Antibody edits against an ATP-cone domain

A glycine in the middle of a helix is the most distinctive residue of this site, leaving a gap among hydrophobic side chains. The target is an ATP-cone domain-containing protein from an Oscillospiraceae bacterium, and the binder was an antibody Fv, numbered sequentially along each chain. All structures and binding effects here were computed and would need confirming by experiment.

Target sequence: MRIIKRSGQNEKFSLNKLRLSVTYASDRSGKPLNKGDLDVVVSEIMQIIGNRDSIKSVHIKMITAGVLYVLGFREISKQYSDFKV

Starting antibody: VH: DVQLQESGPSLVKPSQTLSLTCSVTGDFIGPLKQSWIRKFPGNRLEYMGYVRRRRIVFYNPSLKSRISITRDTSKNQYYLDLNSVTTEDTATYYCANETTDYWGQGTLVTVSA VL: DIVLTQSPATLSVTPGNSVSLSCRASQSLGFVLHWYQQKSHESPRLLIKFAPFVLSGIPSRFSGSGSGTDFTLSINSVETEDFGMYFCQQDYNEPETFGGGTKLEIK

Trial 1. Heavy-chain p.Leu32Ile / light-chain p.Asp91Ser changed residues resting on target Val40 and Val70, respectively. The modelled interaction got stronger, and this became the working design. Ile32 reached target Asp37 and Phe73 as well as Val40, while Ser91 stayed against Val70. Broader packing or removal of a charge beside a valine could each have helped.

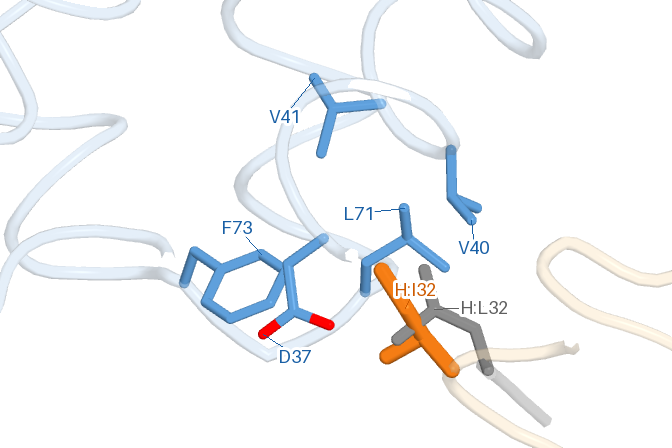
Heavy-chain p.Leu32Ile near target Asp37, Val40 and Phe73, with the old side chain gray, the new one orange and target residues blue. In every panel, a dashed line is a polar contact in that particular model; a bond that most other predictions lack is treated as absent in the text.

Trial 2. In light-chain p.Val54Ser / p.Tyr92His, the valine had made a backbone hydrogen bond to target Arg52, and the tyrosine had both packing and a backbone hydrogen bond with target Tyr69. The modelled interface deteriorated sharply. Ser54 only grazed the target, and His92 kept its bond without the packing; either change may have been costly.

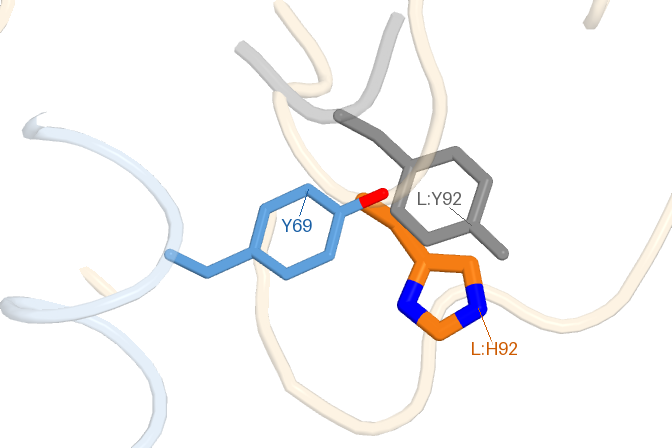
Light-chain p.Tyr92His beside target Tyr69.

Trial 3. Heavy-chain p.Ile32Gln / light-chain p.Tyr92Gln put amides where the binder had met target Asp37, Val40 and Phe73, and separately Tyr69. A large predicted loss followed, and the antibody could not be placed reliably. Polar side chains were perhaps poor substitutes at these largely nonpolar contacts.

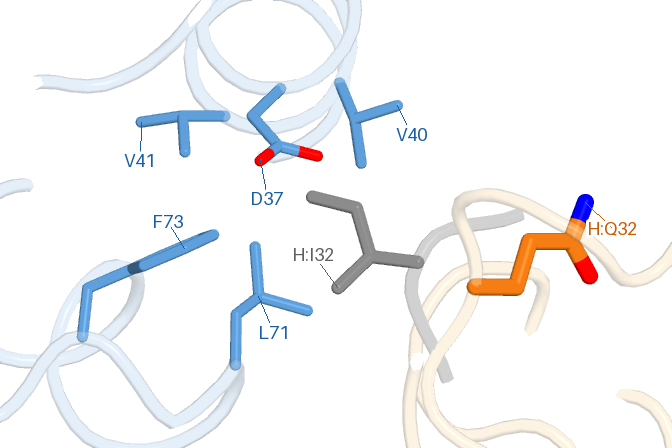
Heavy-chain p.Ile32Gln near target Asp37, Val40 and Phe73.

Trial 4. Light-chain p.Phe50Trp / p.Ser56Phe enlarged a ring lying across target Ile48, Gly66, Val67 and Val70, and a serine brushing target Gly50 and Asn51. The modelled interaction became much weaker. With no trustworthy pose, crowding was only a guess at the cause.

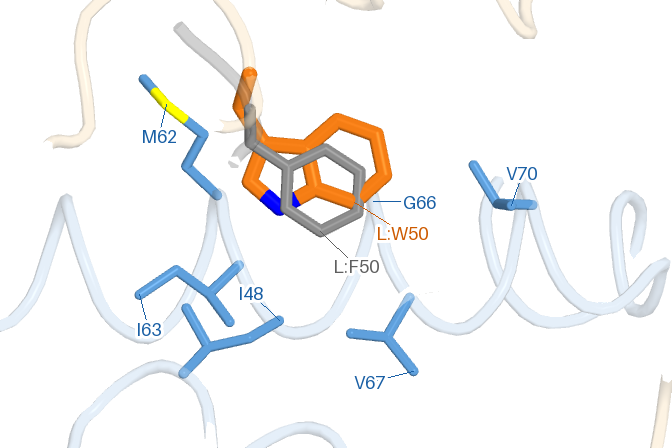
Light-chain p.Phe50Trp among target Ile48, Gly66, Val67 and Val70.

Trial 5. Light-chain p.Leu55Val shortened a CDR-L2 side chain that leaned on target Ile48. This alone brought a large predicted loss and left the binding pose uncertain. Valine is just as nonpolar in character, so leucine's reach and shape probably mattered.

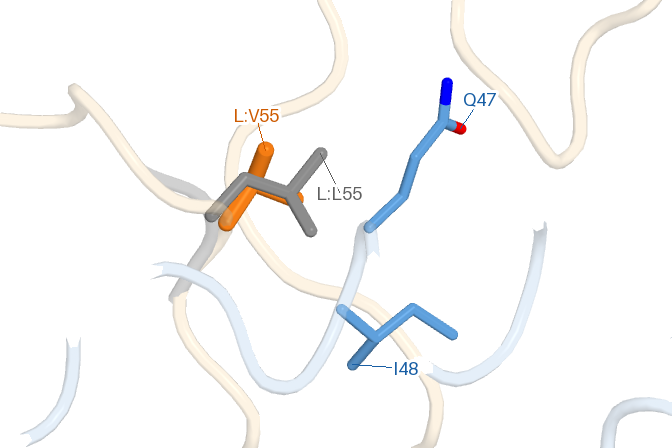
Light-chain p.Leu55Val near target Gln47 and Ile48, overlaid on the earlier design's pose.

Trial 6. Light-chain p.Tyr92Gln, now by itself, removed the CDR-L3 ring that lay against target Tyr69. The modelled interface deteriorated badly. The backbone hydrogen bond survived, but the packing vanished, as did contacts from heavy-chain Ile29 and Thr99. Evidently that bond was not enough without a side chain covering Tyr69.

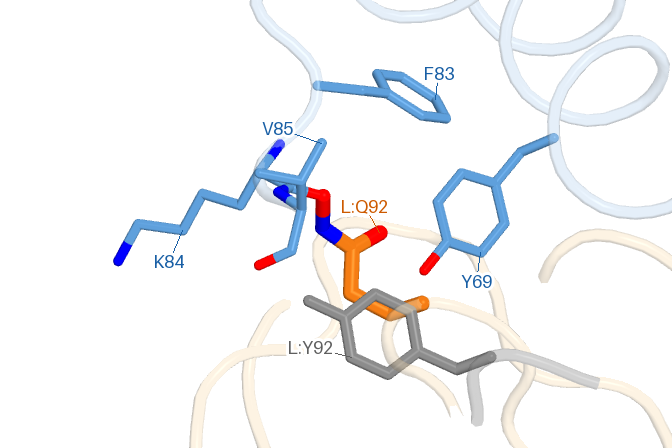
Light-chain p.Tyr92Gln near target Tyr69, Phe83 and Val85.

Trial 7. Light-chain p.Phe50Tyr added a hydroxyl to the ring over target Ile48, Gly66, Val67 and Val70. The predicted loss was large. Yet Tyr50 retained that packing and added hydrogen bonds to the backbone of Gly66 and Val67, so the contacts did not explain it. Burying a hydroxyl against an already hydrogen-bonded helix may have cost more than it returned.

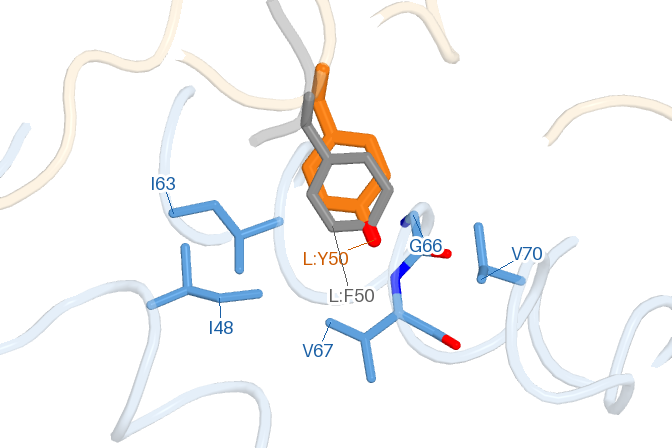
Light-chain p.Phe50Tyr beside target Ile48, Gly66, Val67 and Val70.

Trial 8. Heavy-chain p.Arg53Gln / light-chain p.Tyr92Phe altered a salt-bridge partner of target Asp37 and the ring against target Tyr69. The modelled interaction weakened. Gln53 settled against target Phe73, while Phe92 preserved the tyrosine's contacts. The missing salt bridge was the likelier cause, though the edits were not separated.

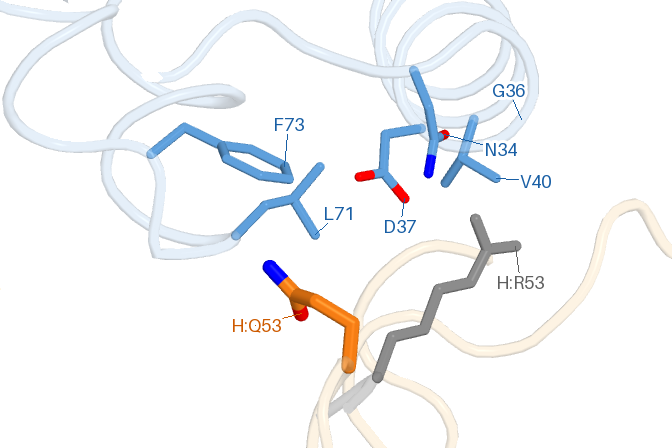
Heavy-chain p.Arg53Gln near target Asp37 and Phe73.

Trial 9. Light-chain p.Phe53Ile replaced a CDR-L2 ring touching target Ile48, His59, Met62 and Ile63. The modelled interface improved, and the edit joined the working design. Ile53 itself touched only His59 and Ile63, but light-chain Phe50 traded target Ile48 for Ile63, heavy-chain Arg54 formed a salt bridge with target Asp37, and heavy-chain Thr100 reached target Gln47. Although some contacts were lost, the compact side chain seemed to let the whole antibody sit better.

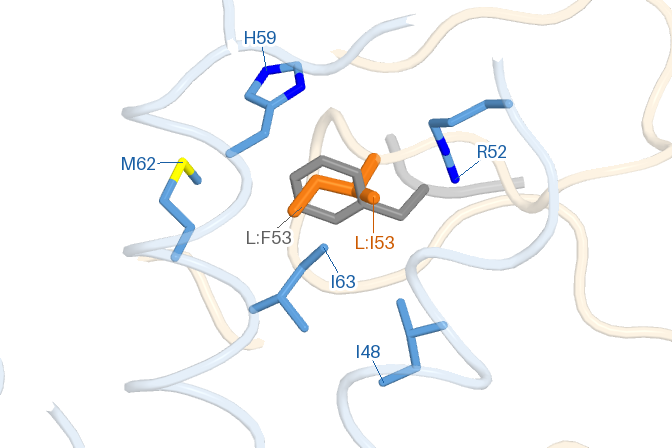
Light-chain p.Phe53Ile among target Ile48, His59, Met62 and Ile63.

Trial 10. Heavy-chain p.Gly30Glu / light-chain p.Phe31Asp introduced acids where glycine had skimmed target Val40 and phenylalanine had covered target Met62 and Gly66. The modelled interaction was essentially unchanged, and neither edit was kept. Glu30 remained peripheral and Asp31 held only Met62. New heavy-chain contacts, including a hydrogen bond from Arg53 to the target Gly36 backbone, may have offset the losses.

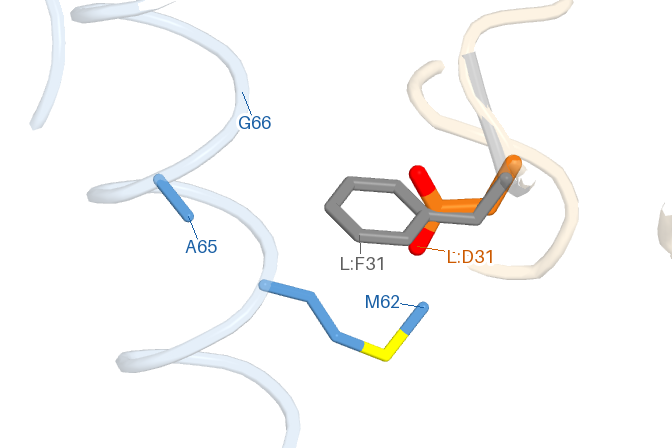
Light-chain p.Phe31Asp beside target Met62, Ala65 and Gly66.

Trial 11. Heavy-chain p.Thr99Ala / light-chain p.Phe50Asp changed a threonine against target Glu44 and the ring over target Ile63, Gly66 and Val67. The modelled interaction weakened greatly, and no dependable pose emerged. A carboxylate would suit that hydrophobic patch poorly, although the alanine may have contributed.

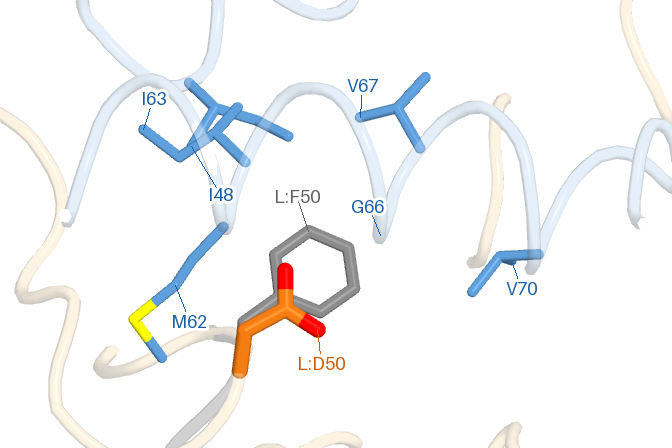
Light-chain p.Phe50Asp near target Ile63, Gly66 and Val67, overlaid on the earlier design's pose.

Trial 12. Light-chain p.Phe31Tyr / p.Phe50Val altered both rings flanking target Gly66, the first also touching Met62 and the second Ile63 and Val67. Here the predicted loss was severe and the placement unresolved. Valine may have been too short to fill the gap over the glycine, but its effect was not isolated.

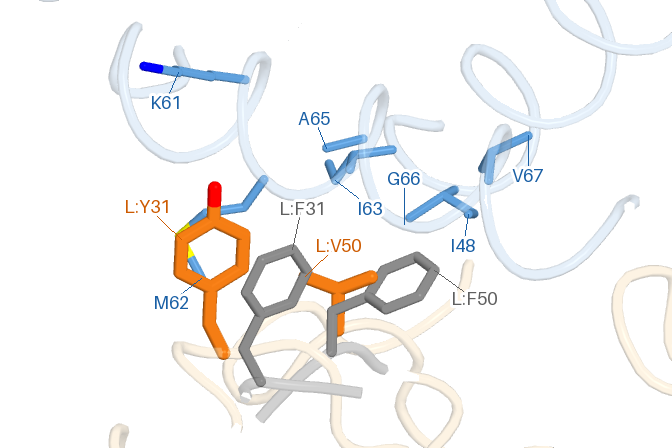
Light-chain p.Phe31Tyr / p.Phe50Val around target Met62, Ile63, Gly66 and Val67.

Trial 13. Light-chain p.Ile53Phe / p.Tyr92Arg restored the original ring where isoleucine met target His59 and Ile63, and replaced the tyrosine bound to target Tyr69 and Arg74. The modelled interface deteriorated. Phe53 regained target Ile48 and Met62, and Arg92 engaged target Tyr69 and Val85 but lost Arg74. Undoing trial 9 could have accounted for the decline, leaving the arginine's effect unclear.

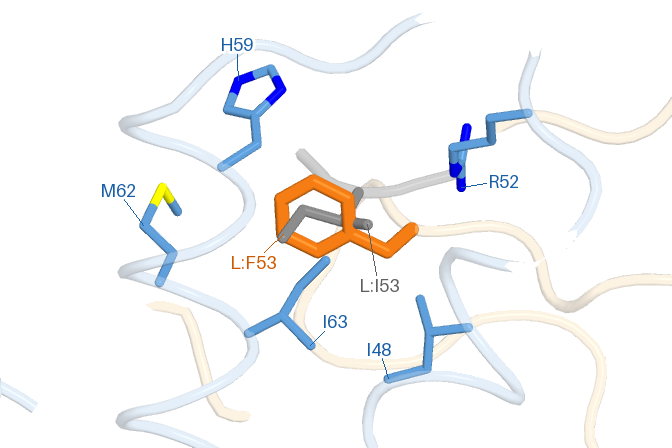
Light-chain p.Ile53Phe among target Ile48, His59, Met62 and Ile63.

Trial 14. Light-chain p.Pro52Leu / p.Ser91Asp changed residues lying against target Met62 and Val70, respectively. The result was a predicted loss. Leu52 added a contact with target His59, and Asp91 still met Val70. Returning a charge to that nonpolar spot, or freeing a loop that proline had stiffened, may have outweighed the extra packing.

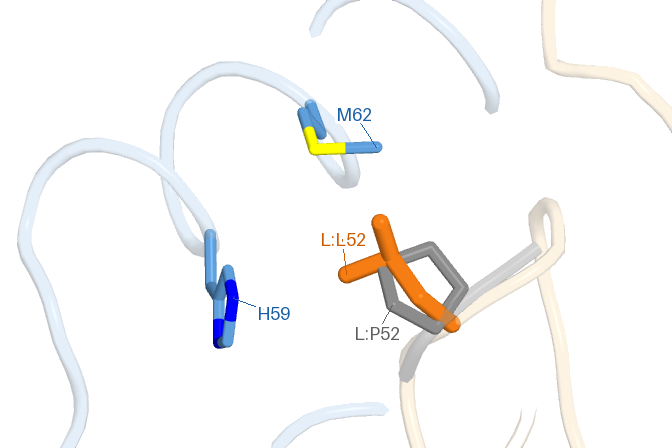
Light-chain p.Pro52Leu beside target His59 and Met62.

Trial 15. Heavy-chain p.Arg54Ser / light-chain p.Ile53Tyr replaced an arginine paired with target Asp37 and the isoleucine on target His59 and Ile63. The modelled interaction got far weaker. Ser54 made no lasting contact, Tyr53 added target Ile48, and light-chain Phe50 slipped from Ile63 back to Ile48. Both the broken salt bridge and the altered seating were plausible causes.

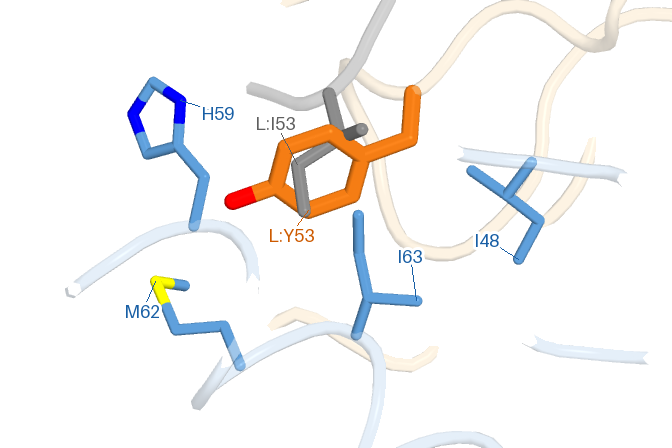
Light-chain p.Ile53Tyr among target Ile48, His59 and Ile63.

Trial 16. Light-chain p.Phe50Trp / p.Leu55Phe enlarged the ring over target Ile63, Gly66 and Val67 and the leucine against target Ile48. The modelled interface deteriorated steeply. Both new rings touched Ile48, but light-chain Phe31 lost target Gly66 and light-chain Ser56 lost target Gly50 and Asn51. The added bulk probably displaced these neighbors.

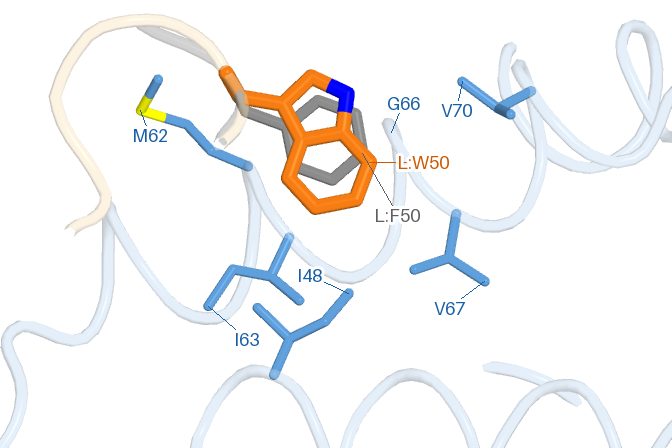
Light-chain p.Phe50Trp among target Ile48, Ile63, Gly66 and Val67.

Trial 17. Light-chain p.Ile53Met / p.Ser91Tyr put longer side chains at the contacts with target His59 and Ile63, and with target Val70. A large predicted loss resulted. Both kept their partners, but light-chain Phe31, light-chain Ser56 and heavy-chain Thr100 each lost a contact, suggesting that one or both had pushed the antibody out of position.

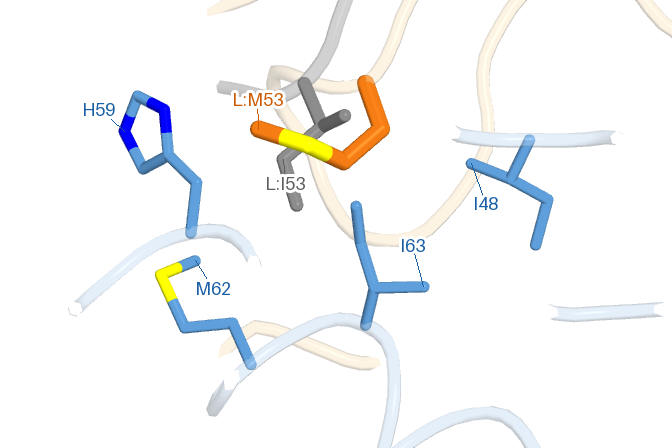
Light-chain p.Ile53Met near target His59 and Ile63.

Trial 18. Heavy-chain p.Arg52Val removed a CDR-H2 side chain that hydrogen-bonded to the backbone of target Leu71. The modelled interaction weakened. Val52 had no stable contact, heavy-chain Ile32 lost target Asp37 and Phe73, and heavy-chain Lys33 lost its bond to the target Val70 backbone. The arginine appeared to anchor its neighbors at the end of the helix.

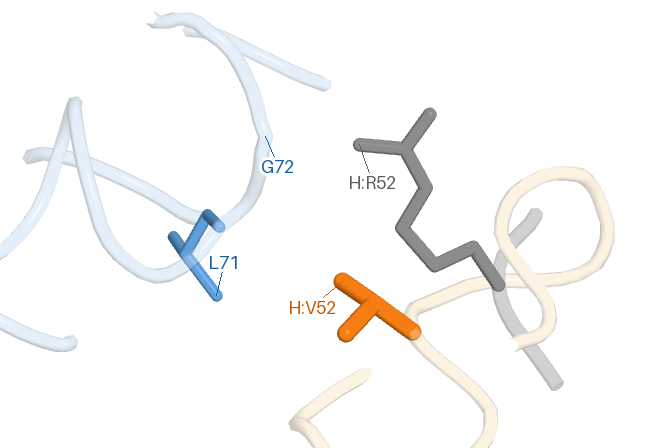
Heavy-chain p.Arg52Val beside target Leu71 and Gly72.

The best design overall came from trial 9 and carried heavy-chain p.Leu32Ile with light-chain p.Phe53Ile / p.Asp91Ser. It showed a large predicted gain over the start, and its interface was modelled with confidence.

Final antibody: VH: DVQLQESGPSLVKPSQTLSLTCSVTGDFIGPIKQSWIRKFPGNRLEYMGYVRRRRIVFYNPSLKSRISITRDTSKNQYYLDLNSVTTEDTATYYCANETTDYWGQGTLVTVSA VL: DIVLTQSPATLSVTPGNSVSLSCRASQSLGFVLHWYQQKSHESPRLLIKFAPIVLSGIPSRFSGSGSGTDFTLSINSVETEDFGMYFCQQSYNEPETFGGGTKLEIK

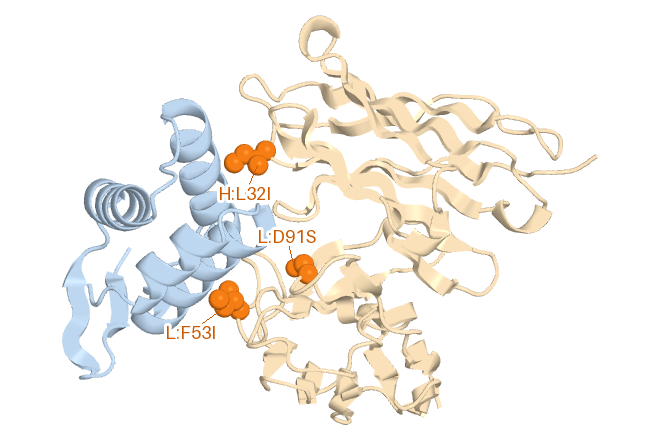
The whole final complex, with the target pale blue, the binder pale orange and side chains differing from the start as orange spheres.

On the light chain, the predictions favored closely fitted nonpolar side chains: Phe50 over target Gly66 and Val67, compact Ile53 against target His59 and Ile63, and Leu55 against target Ile48. They also favored an aromatic residue at position 92, tyrosine here, against target Tyr69. A small neutral residue at light-chain 91 seemed to suit target Val70, though it was never tested alone.

On the heavy chain, the favored design placed Ile32 against target Val40 and Phe73, with long basic side chains nearby. Lys33 and Arg52 bonded to the backbone of target Val70 and Leu71, while Arg53 and Arg54 paired with target Asp37.

The predictions argued against trimming those arginines, shortening light-chain Leu55, or adding polarity or bulk at light-chain 50. Extra contacts from one residue were a poor guide, and the models favored side chains that left their neighbors well seated.